# Tuning a minibinder helix and its edges against Immunity protein Imm1

The target is Immunity protein Imm1 from a Clostridiaceae bacterium, and the binder is a single chain of 65 residues. Every structure and every verdict on binding below is the output of prediction; nothing here has been measured.

Target sequence: MKKMIFDHFGGTDTCSTPEEAEKVFSCTVNGVNSFWISDGQHPVLSILVKDELAYAILFPDEGSAGIQAYADEPPEGDSTVFYINTPAEEIAICNEYVIPKPVAKQIMLEFMETQSLPDFLEWEEL

Starting design: MEKRTETIDGKEYTVREFKDGTAVYVDVDEPGVFTVFYNDGTVEEFEKATSRELGYFLDNLEAKN

This is the structural model for those sequences.
């Protein structure tokens, strides 16, 4: 597994194993976090977490608006508020892109192996 | 959000149009520059936007429409 940098609300961590990554991924500030995962360059995987909900978007290069995961079974309602730059800075995400946190964890682990989009979900380019 | 390509005066744009009529134009050759045409007629221009900034702008706009 490649050494990956995790920038998040709790600081910056480097993870080289699935076990290290899972430990960092469980870190939250009041149930929320915003992970920016890369080897120091693109592609970058961004995962927003709020309790048991998450949102995943991949930036393959600097010119991309991102490629976001579709939810198989979206939560009820129209949108969910996540937090992006600080634990107080809100972003609203349409529920059709809001996935369970365990699914986002699987995306993270496969990204660490392949640095690409896992094909067990559908993806949409913004 | 609906996405299409438009050519205006020989320049190619990726256009993202939202349900409320707001449209975001990104010059294909200058992806750090985008122009927003709001449904009230207001026009806003952004320069030196990162991919992250554009992506999240589009997400937030979609969620509020």
């Amino acid at each position: 597994m490649k050494k990956m940098i995790f920038d998040h609300f709790g600081g910056t961590d480097t993870c080289s194993t699935p076990e290290e990554a899972e430990k960092v991924f469980s870190c939250t500030v009041n149930g929320v976090n915003s992970f920016w995962i890369s080897d120091g360059q693109h592609p970058v995987l961004s995962i927003l977490v709020k309790d048991e909900l998450a949102y995943a978007i991949l930036f393959p290069d600097e010119g991309s608006a991102g490629i976001q995961a579709y939810a198989d079974e979206p939560p009820e309602g129209d949108s969910t508020v996540f937090y992006i730059n600080t634990p107080a800075e809100e972003i609203a995400i349409c529920n059709e892109y809001v996935i369970p946190k365990p699914v986002a964890k699987q995306i993270m682990l496969e990204f660490m192996e392949t640095q690409s989009l896992p094909d067990f979900l559908e993806w949409e380019e913004l | 959000m609906e996405k299409r390509t438009e050519t205006i005066d020989g320049k190619e744009y990726t256009v993202r149009e939202f349900k409320d009529g707001t449209a975001v134009y990104v010059d294909v050759d200058e992806p750090g520059v985008f122009t927003v045409f709001y449904n009230d007629g207001t026009v806003e221009e952004f320069e030196k936007a990162t991919s992250r900034e554009l992506g999240y702008f589009l997400d937030n706009l979609e969620a509020k429409n």

The starting design sits on the target through one long helix, helped by two strands and a loop. Along the helix, binder Tyr56 lies at the center, packed on target Tyr55, Ile57, Ile84 and Ile91 and hydrogen bonded to target Ser46. Nearby, binder Arg52 packs on target Trp36 and binder Leu54 on target Ala65. Toward the end of the helix, binder Asp59, Asn60, Glu62 and Ala63 meet the target strand that runs from Ile91 to Cys94. At the edge, binder Met1, Lys3 and Arg16 hold the target's tail around Leu126, while Pro31 rests on target Gly63.

Each mutant below is built from the best design so far, the incumbent. A mutant predicted to bind better replaces it; any other is set aside. Before reading each verdict, try to guess it from the chemistry.

## p.Ala63Phe

Binder Ala63 sits near the end of the helix, where its small methyl group packs on target Ala92 and Ile93. The mutation puts a large aromatic ring there.

If p.Ala63Phe is engineered into this binder, the target is predicted to find it a looser partner. The incumbent remains the starting design. The model no longer places the complex with confidence, so no new contacts can be read. A likely reason is bulk: the ring may need more room than this close contact offers.

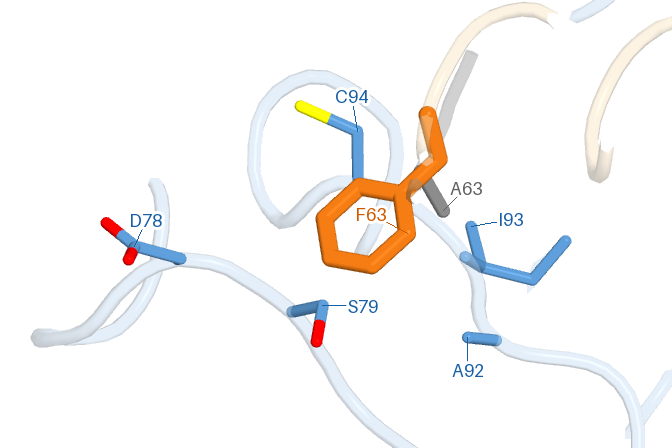
Close-up of p.Ala63Phe, with the old side chain in gray, the new one in orange and target residues, including Ala92 and Ile93, in blue. Each close-up shows one of several predicted models, with close polar atoms joined by dashes; a bond that most other predictions lack is treated as absent in the text.

## p.Ser51Pro

Binder Ser51, early in the helix, packs on target Phe59, and its side chain hydrogen bonds to the backbone of the target loop from Asp61 to Ser64. Proline replaces the hydroxyl with a nonpolar ring.

Relative to the incumbent, p.Ser51Pro seems, by prediction, to disfavor complex formation with the target. The starting design stays in place. The modelled pose is again uncertain. Proline's side chain cannot form hydrogen bonds, which probably costs the binder its hold on that loop.

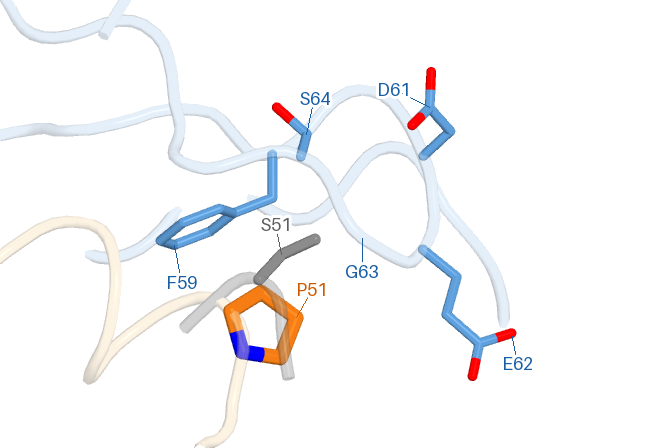
Close-up of p.Ser51Pro beside target Phe59, Asp61, Glu62, Gly63 and Ser64.

## p.Gly55Met + p.Asn60Gln

Both positions are on the helix. Binder Gly55 only grazes target Ala65 and Leu126. Binder Asn60 packs on target Ile91 and hydrogen bonds to the backbone of Ala92. The mutant has a longer side chain at each.

The paired mutation is predicted to compromise affinity for the target, and the starting design is kept. No reliable pose emerges. Extra length may crowd the helix against the target, but the two changes arrive together, so neither can be blamed alone.

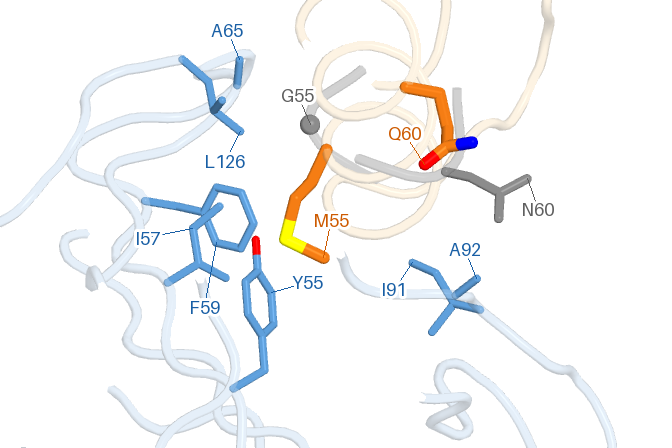
Close-up of p.Gly55Met + p.Asn60Gln near target Ala65, Ile91, Ala92 and Leu126.

## p.Asp59Val + p.Ala63Val

Binder Asp59 hydrogen bonds to target Tyr55 and packs on target Ile93. One helical turn on, Ala63 packs on target Ala92 and Ile93. Both become valine, which is nonpolar and branched.

The pair may render the binder, relative to the incumbent, far more potent at binding the target, according to the model. This mutant becomes the incumbent, carrying Val59 and Val63. Val59 makes only light contact with its neighbors, including target Tyr55 and Ile93, while Val63 adds target Cys94 to its packing. Binder Asn60 loses its hydrogen bond to Ala92. The gain plausibly comes from removing a charge beside nonpolar target residues, though this mutant alone cannot separate the two mutations.

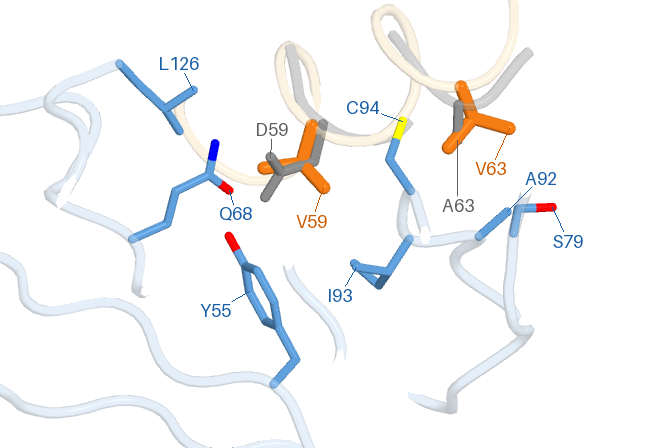
Close-up of p.Asp59Val + p.Ala63Val near target Tyr55, Ala92, Ile93, Cys94 and Leu126.

## p.Pro31Glu

Binder Pro31 lies in a loop and packs on target Gly63. Glutamate is longer, flexible and negatively charged.

Introduce p.Pro31Glu and what you get is a predicted decline in binding. The incumbent keeps Pro31. Glu31 finds no lasting contact on the target. Elsewhere, binder Lys19 gains a salt bridge with target Glu96, but binder Glu62 now lies near that same residue, like charge facing like. The simplest inference is that a charged chain does not replace proline's nonpolar packing.

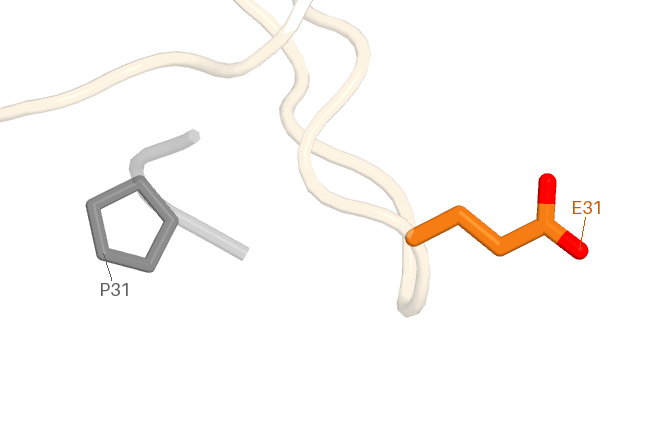
Close-up of p.Pro31Glu, with the old binder laid onto the new pose and no target residue close enough to be drawn.

## p.Pro31Asp

The same binder proline, still resting on target Gly63, is now exchanged for aspartate: the same charge on a shorter chain.

For the p.Pro31Asp variant, the interface with the target is predicted to bind worse, so Pro31 stays in the incumbent. Asp31 also makes no steady contact. Binder Glu62 again comes close to target Glu96, though it gains a hydrogen bond to target Tyr97. Shortening the acid does not help, which fits the idea that this spot prefers a nonpolar residue.

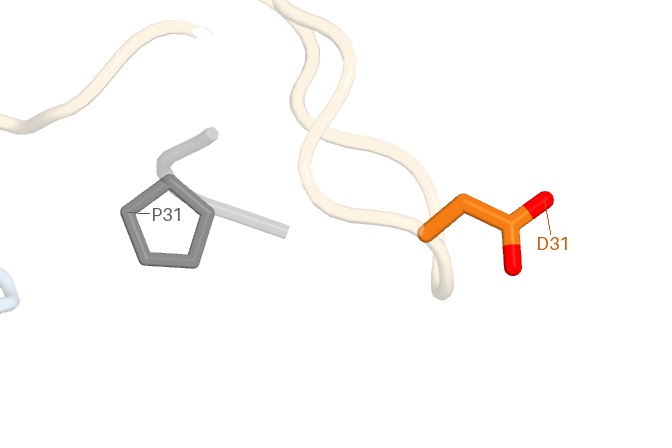
Close-up of p.Pro31Asp, with the old binder laid onto the new pose and no target residue close enough to be drawn.

## p.Val59Thr + p.Val63Ala

In the incumbent, binder Val59 lightly touches several target residues, and Val63 packs on target Ala92, Ile93 and Cys94. Threonine resembles valine in shape but carries a hydroxyl; alanine is smaller.

If both are engineered into this binder, the target is predicted to find it an essentially unchanged partner. The incumbent keeps its two valines. Thr59 hydrogen bonds to target Gln68, Ala63 holds all three of Val63's contacts, and binder Asn60 regains its bond to Ala92. Benefits and costs may cancel, but the contacts do not show how.

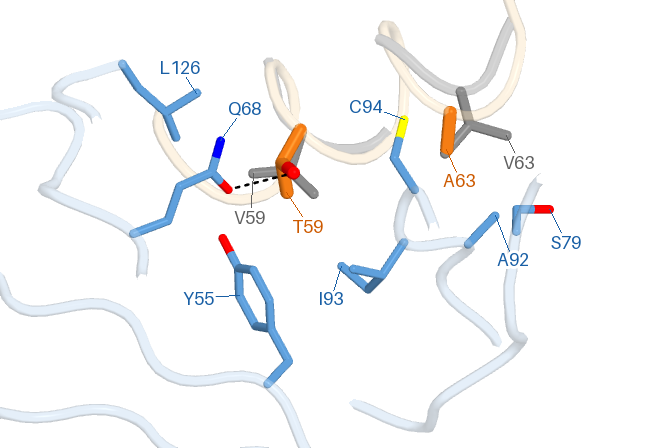
Close-up of p.Val59Thr + p.Val63Ala near target Tyr55, Gln68, Ala92, Ile93 and Cys94.

## p.Arg16Gln + p.Leu54Ile

Binder Arg16, on the second strand, hydrogen bonds to the backbone of target Leu126. Binder Leu54, on the helix, packs on target Ala65. The mutant has an uncharged, shorter chain at 16 and a differently branched one at 54.

Relative to the incumbent, the pair seems to disfavor complex formation with the target strongly, by prediction. The incumbent is unchanged. The model offers no dependable pose, so the contacts cannot explain the large loss or divide it between the two positions.

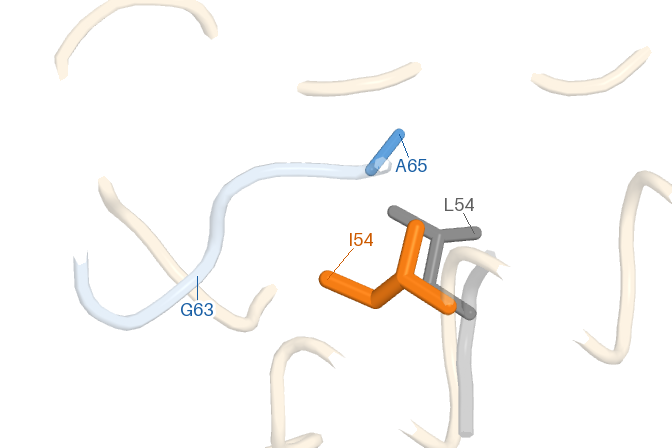
Close-up of p.Leu54Ile near target Gly63 and Ala65.

## p.Val63Ala

This mutation is made alone, with binder Val59 left in place. Val63 packs on target Ala92, Ile93 and Cys94; alanine trims it to a single methyl.

The p.Val63Ala mutation is predicted to boost affinity for the target, and the mutant becomes the incumbent, with Val59 and Ala63. Ala63 keeps all three contacts, while Val59 now packs firmly on target Tyr55, Ile93 and Leu126. The smaller residue probably lets its neighbor settle closer. There is a second lesson: this incumbent differs from the starting design only by p.Asp59Val, so the large predicted gain over the start belongs to that mutation.

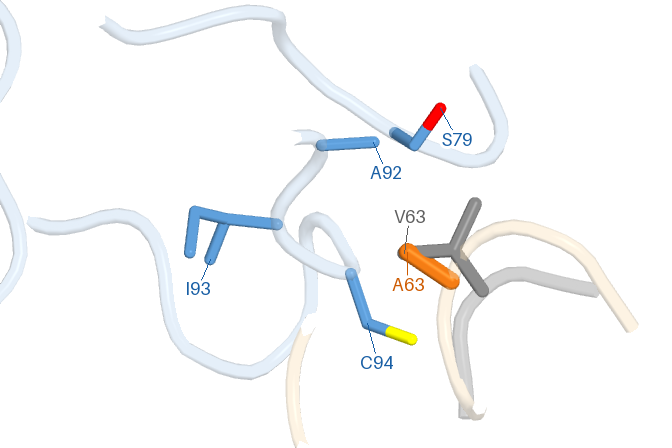
Close-up of p.Val63Ala near target Ser79, Ala92, Ile93 and Cys94.

## p.Tyr56Asp + p.Leu58Tyr

Binder Tyr56 is surrounded by target Leu48, Tyr55, Ile57, Phe59, Ile84 and Ile91, and hydrogen bonds to target Ser46. Binder Leu58 only brushes target Ala65. The mutant has a small acid at 56 and a bulky aromatic at 58.

The pair may render the binder, relative to the incumbent, far less potent at binding the target, the model suggests. The incumbent stands. The pose is not trustworthy. A charge among so many nonpolar target residues is a likely problem, though Tyr58 may contribute.

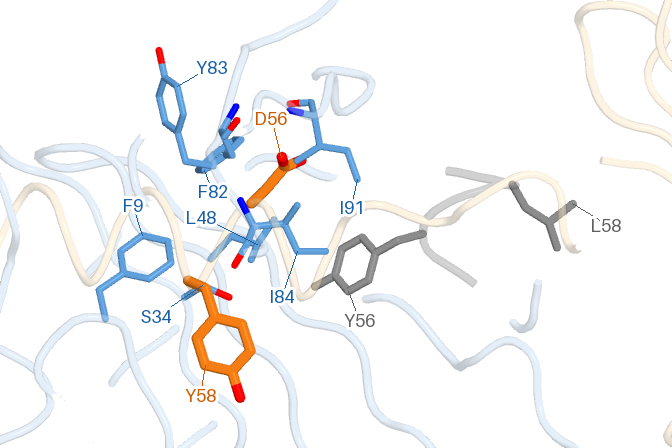
Close-up of p.Tyr56Asp + p.Leu58Tyr, laid onto the earlier design's pose, near target Leu48, Ile84 and Ile91.

## p.Tyr56Phe + p.Asn60Asp

Here binder Tyr56, with its nonpolar surroundings and its bond to target Ser46, loses only its hydroxyl. One turn along, binder Asn60, which packs on target Ile91 and bonds to the backbone of Ala92, becomes a charged residue of nearly the same shape.

Introduce the pair and what you get is a predicted decline in binding, so the incumbent keeps Tyr56 and Asn60. Phe56 retains most of the packing and adds target Trp36, but the bond to Ser46 is gone. Asp60 keeps both of Asn60's contacts. The lost hydroxyl is therefore the likelier cause, though not a proven one.

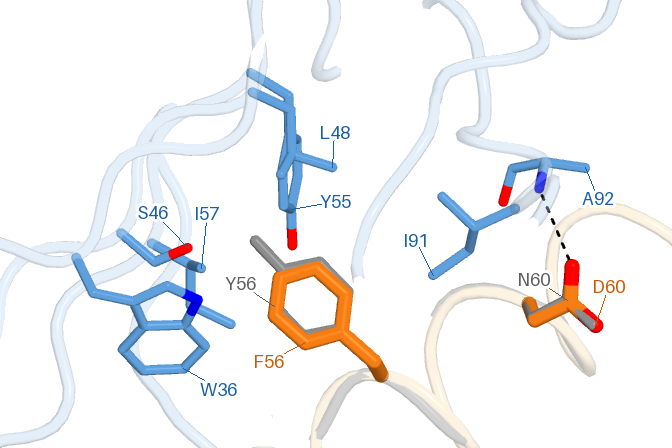
Close-up of p.Tyr56Phe + p.Asn60Asp near target Trp36, Ser46, Tyr55, Ile91 and Ala92.

## p.Ala63Tyr

Binder Ala63 packs on target Ala92, Ile93 and Cys94. Tyrosine brings a large ring with a polar tip.

For the p.Ala63Tyr variant, the interface with the target is predicted to bind far worse, and Ala63 is retained. Tyr63 packs on target Ser79 and Ala92 but leaves Ile93 and Cys94. Binder Val59 also loses its packing on Tyr55, Ile93 and Leu126. As with phenylalanine, sheer size is the probable fault.

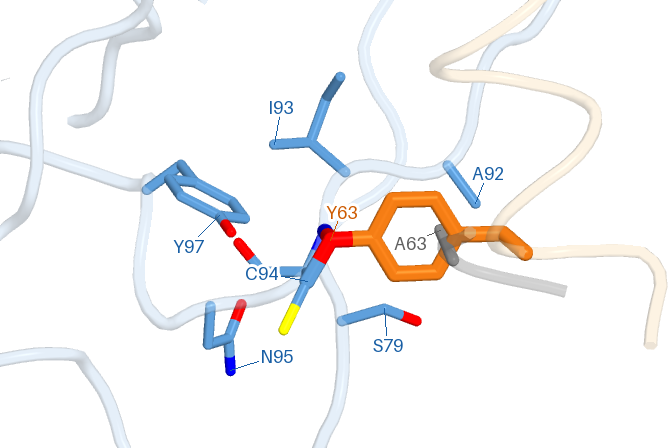
Close-up of p.Ala63Tyr near target Ser79, Ala92, Ile93 and Cys94.

## p.Glu62Leu + p.Ala63Val

Binder Glu62 packs on target Cys94 beside Ala63, which touches Ala92, Ile93 and Cys94. The mutant is nonpolar at 62 and slightly larger at 63.

If both are engineered into this binder, the target is predicted to find it a looser partner. The incumbent remains. Leu62 makes only faint contacts, and although Val63 keeps its own, binder Val59 again loses its packing on Tyr55, Ile93 and Leu126. Valine's extra bulk at 63 may be responsible; the share due to Leu62 is unknown.

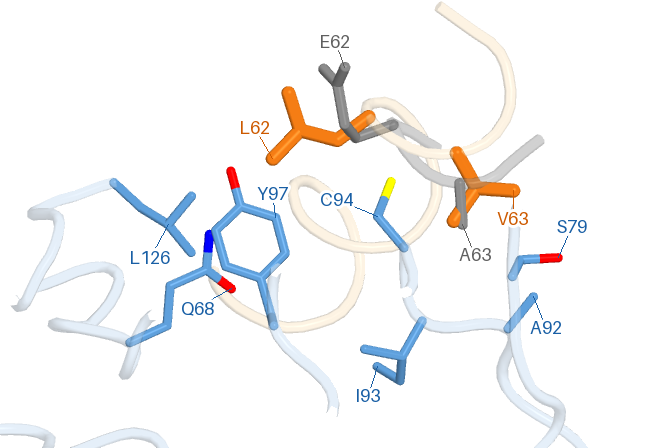
Close-up of p.Glu62Leu + p.Ala63Val near target Gln68, Ala92, Ile93, Cys94 and Leu126.

## p.Lys3Tyr + p.Arg16His

Two strand residues hold the target's tail: binder Lys3 packs on Leu126 and hydrogen bonds to its backbone, as Arg16 also does. The mutant swaps both long basic chains for rings.

Relative to the incumbent, the pair seems, by prediction, to disfavor complex formation with the target strongly. The incumbent keeps Lys3 and Arg16. The modelled binder shifts: Tyr3 has no steady contact, His16 bonds instead to the backbone of target Gly63, and binder Pro31 and Leu54 lose their packing. Without either long chain, the tail probably loses its anchor.

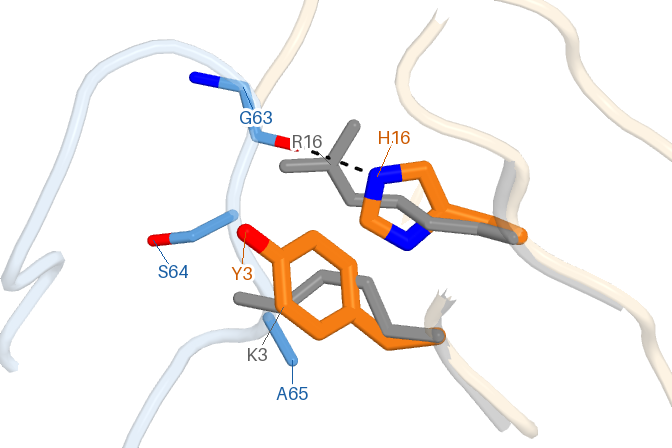
Close-up of p.Lys3Tyr + p.Arg16His, with the old binder laid onto the new pose, near target Gly63, Ser64 and Ala65.

## p.Gly32Ser + p.Asn60Asp

Binder Gly32 is in the loop and has no steady contact with the target. Binder Asn60 packs on target Ile91 and bonds to the backbone of Ala92. The mutant has a small polar residue at 32 and an acid at 60.

The pair is predicted to boost affinity for the target, and the mutant becomes the incumbent, with Ser32, Val59 and Asp60. Ser32 still touches nothing steadily, and Asp60 makes the same contacts as Asn60. The contacts therefore do not explain the gain, nor which mutation supplies it.

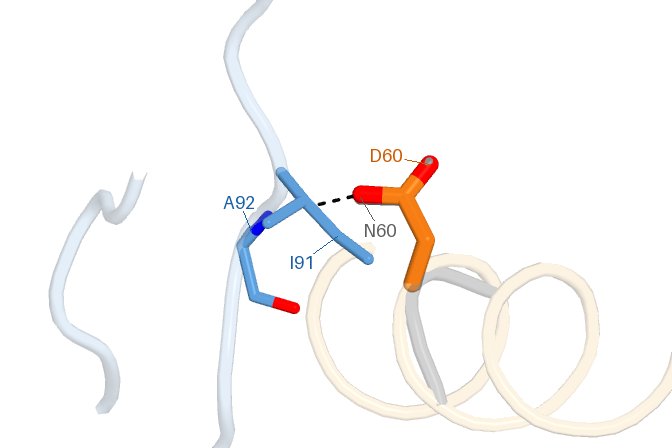
Close-up of p.Asn60Asp near target Ile91 and Ala92.

## p.Arg16Leu + p.Leu58Tyr

Binder Arg16 hydrogen bonds to the backbone of target Leu126, and binder Leu58 lightly touches target Ala65. Leucine removes the charge and polarity at 16; tyrosine adds bulk at 58.

The pair may render the binder, relative to the incumbent, far less potent at binding the target, the model suggests. The incumbent is kept. No confident placement results. Leucine's side chain cannot make arginine's hydrogen bond, a plausible part of the loss, but Tyr58 is equally open to suspicion.

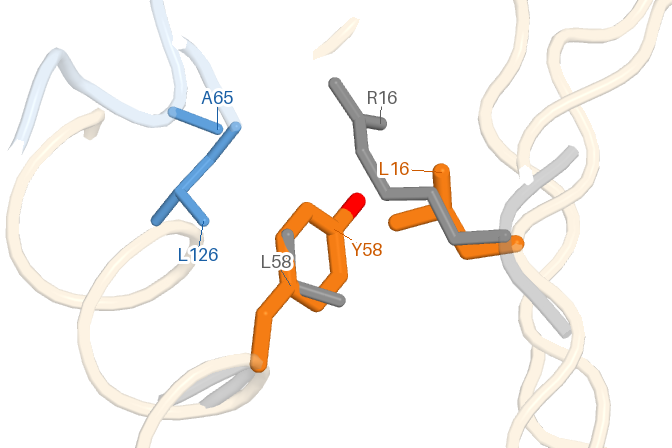
Close-up of p.Arg16Leu + p.Leu58Tyr near target Ala65 and Leu126.

## p.Arg16Trp + p.Val28Thr

Binder Arg16 again holds the backbone of target Leu126, while Val28, in a loop, has no steady target contact. The mutant has a broad aromatic at 16 and a polar residue at 28.

Introduce the pair and what you get is, by prediction, no real shift in binding. The incumbent retains Arg16 and Val28. Trp16 packs on target Ala65 and Leu126, and Thr28 still touches nothing steadily. Broad aromatic packing may make up for the lost hydrogen bond.

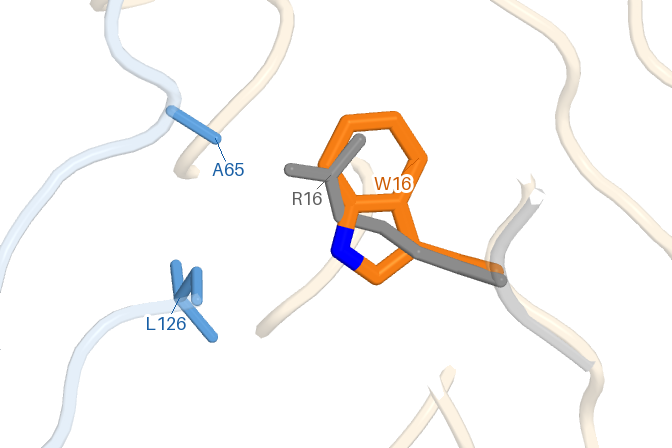
Close-up of p.Arg16Trp near target Ala65 and Leu126.

## p.Ser51Pro + p.Tyr56Phe

In the incumbent, binder Ser51 packs on target Glu62, and Tyr56 combines nonpolar packing with its bond to target Ser46. The mutant lacks a hydroxyl at both positions.

For this variant, the interface with the target is predicted to bind worse, so both original residues stay. Pro51 packs on target Phe59 and Glu62. Phe56 keeps most of its packing but loses Phe59 and the bond to Ser46. That missing bond is a reasonable suspect, with proline's share unresolved.

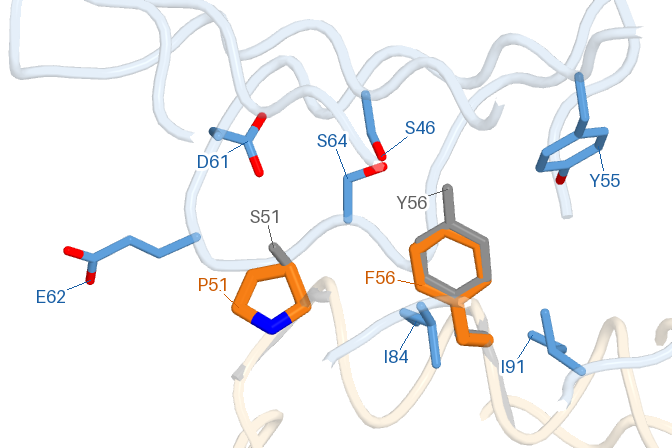
Close-up of p.Ser51Pro + p.Tyr56Phe near target Ser46, Tyr55, Glu62, Ile84 and Ile91.

## p.Pro31Ala + p.Tyr56Phe

Binder Pro31 packs on target Gly63, and Tyr56 fills its nonpolar site while bonding to target Ser46. Alanine shortens the first; phenylalanine removes the hydroxyl of the second.

If both are engineered into this binder, the target is predicted to find it a looser partner, and the incumbent holds. Ala31 barely reaches Gly63. Phe56 keeps its packing and adds target Trp36, yet has no bond to Ser46. Both losses may matter.

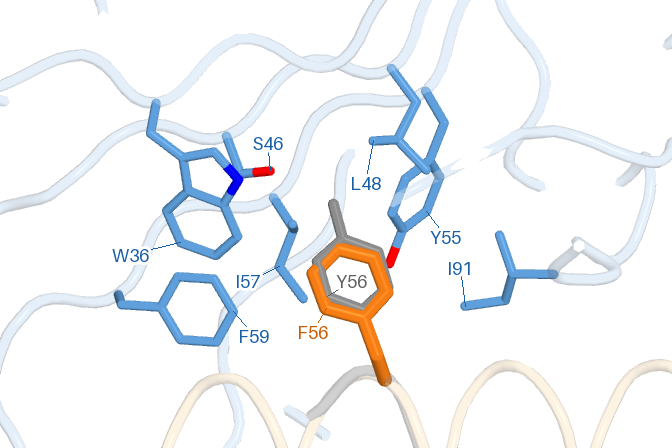
Close-up of p.Tyr56Phe near target Trp36, Ser46, Tyr55, Phe59 and Ile91.

## The best design

The overall best is the mutant carrying p.Gly32Ser, p.Asp59Val and p.Asn60Asp relative to the start. It is predicted to bind far better than the starting design, in a confidently modelled pose.

Final design: MEKRTETIDGKEYTVREFKDGTAVYVDVDEPSVFTVFYNDGTVEEFEKATSRELGYFLVDLEAKN

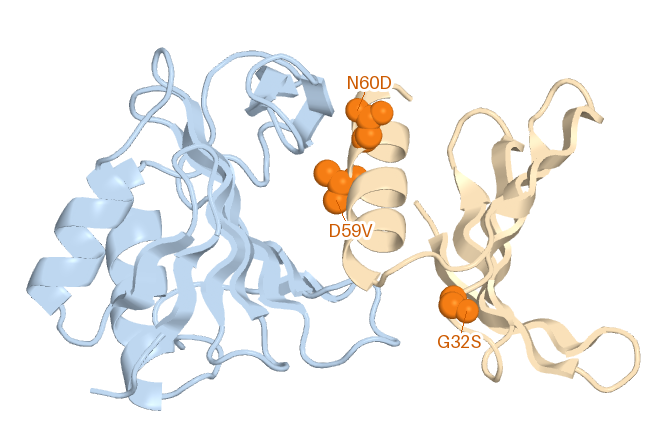
The whole final complex, with the target in pale blue, the binder in pale orange and the side chains that differ from the start as orange spheres.

## What this target wants from a binder

The predictions favor a helix whose central residue is both aromatic and polar at its tip. Tyr56 fills the nonpolar site around target Tyr55, Ile57 and Ile91 and reaches Ser46. Phenylalanine loses in every mutant that carries it, though always alongside another change.

At position 59, they favor a nonpolar, branched side chain: valine over aspartate clearly, and apparently over threonine. At 63, they favor alanine. Valine is somewhat worse, and large rings should be avoided. At 60, a short side chain that bonds to the backbone of target Ala92 suits; aspartate is at least compatible, but its own benefit is unproven.

At the edges, proline at 31 is favored over either acid, and probably over alanine. Serine at 51 is favored over proline. Position 16 needs a side chain that engages the target's tail: arginine does so by hydrogen bonding, and tryptophan seems to manage by packing. Glutamine, histidine and leucine appear only in pairs that lose heavily, so their individual costs remain uncertain. The same caution applies to tyrosine at 3 and 58.

In short, the predictions favor nonpolar packing and small residues where the helix runs close, with polar groups kept where they have a partner.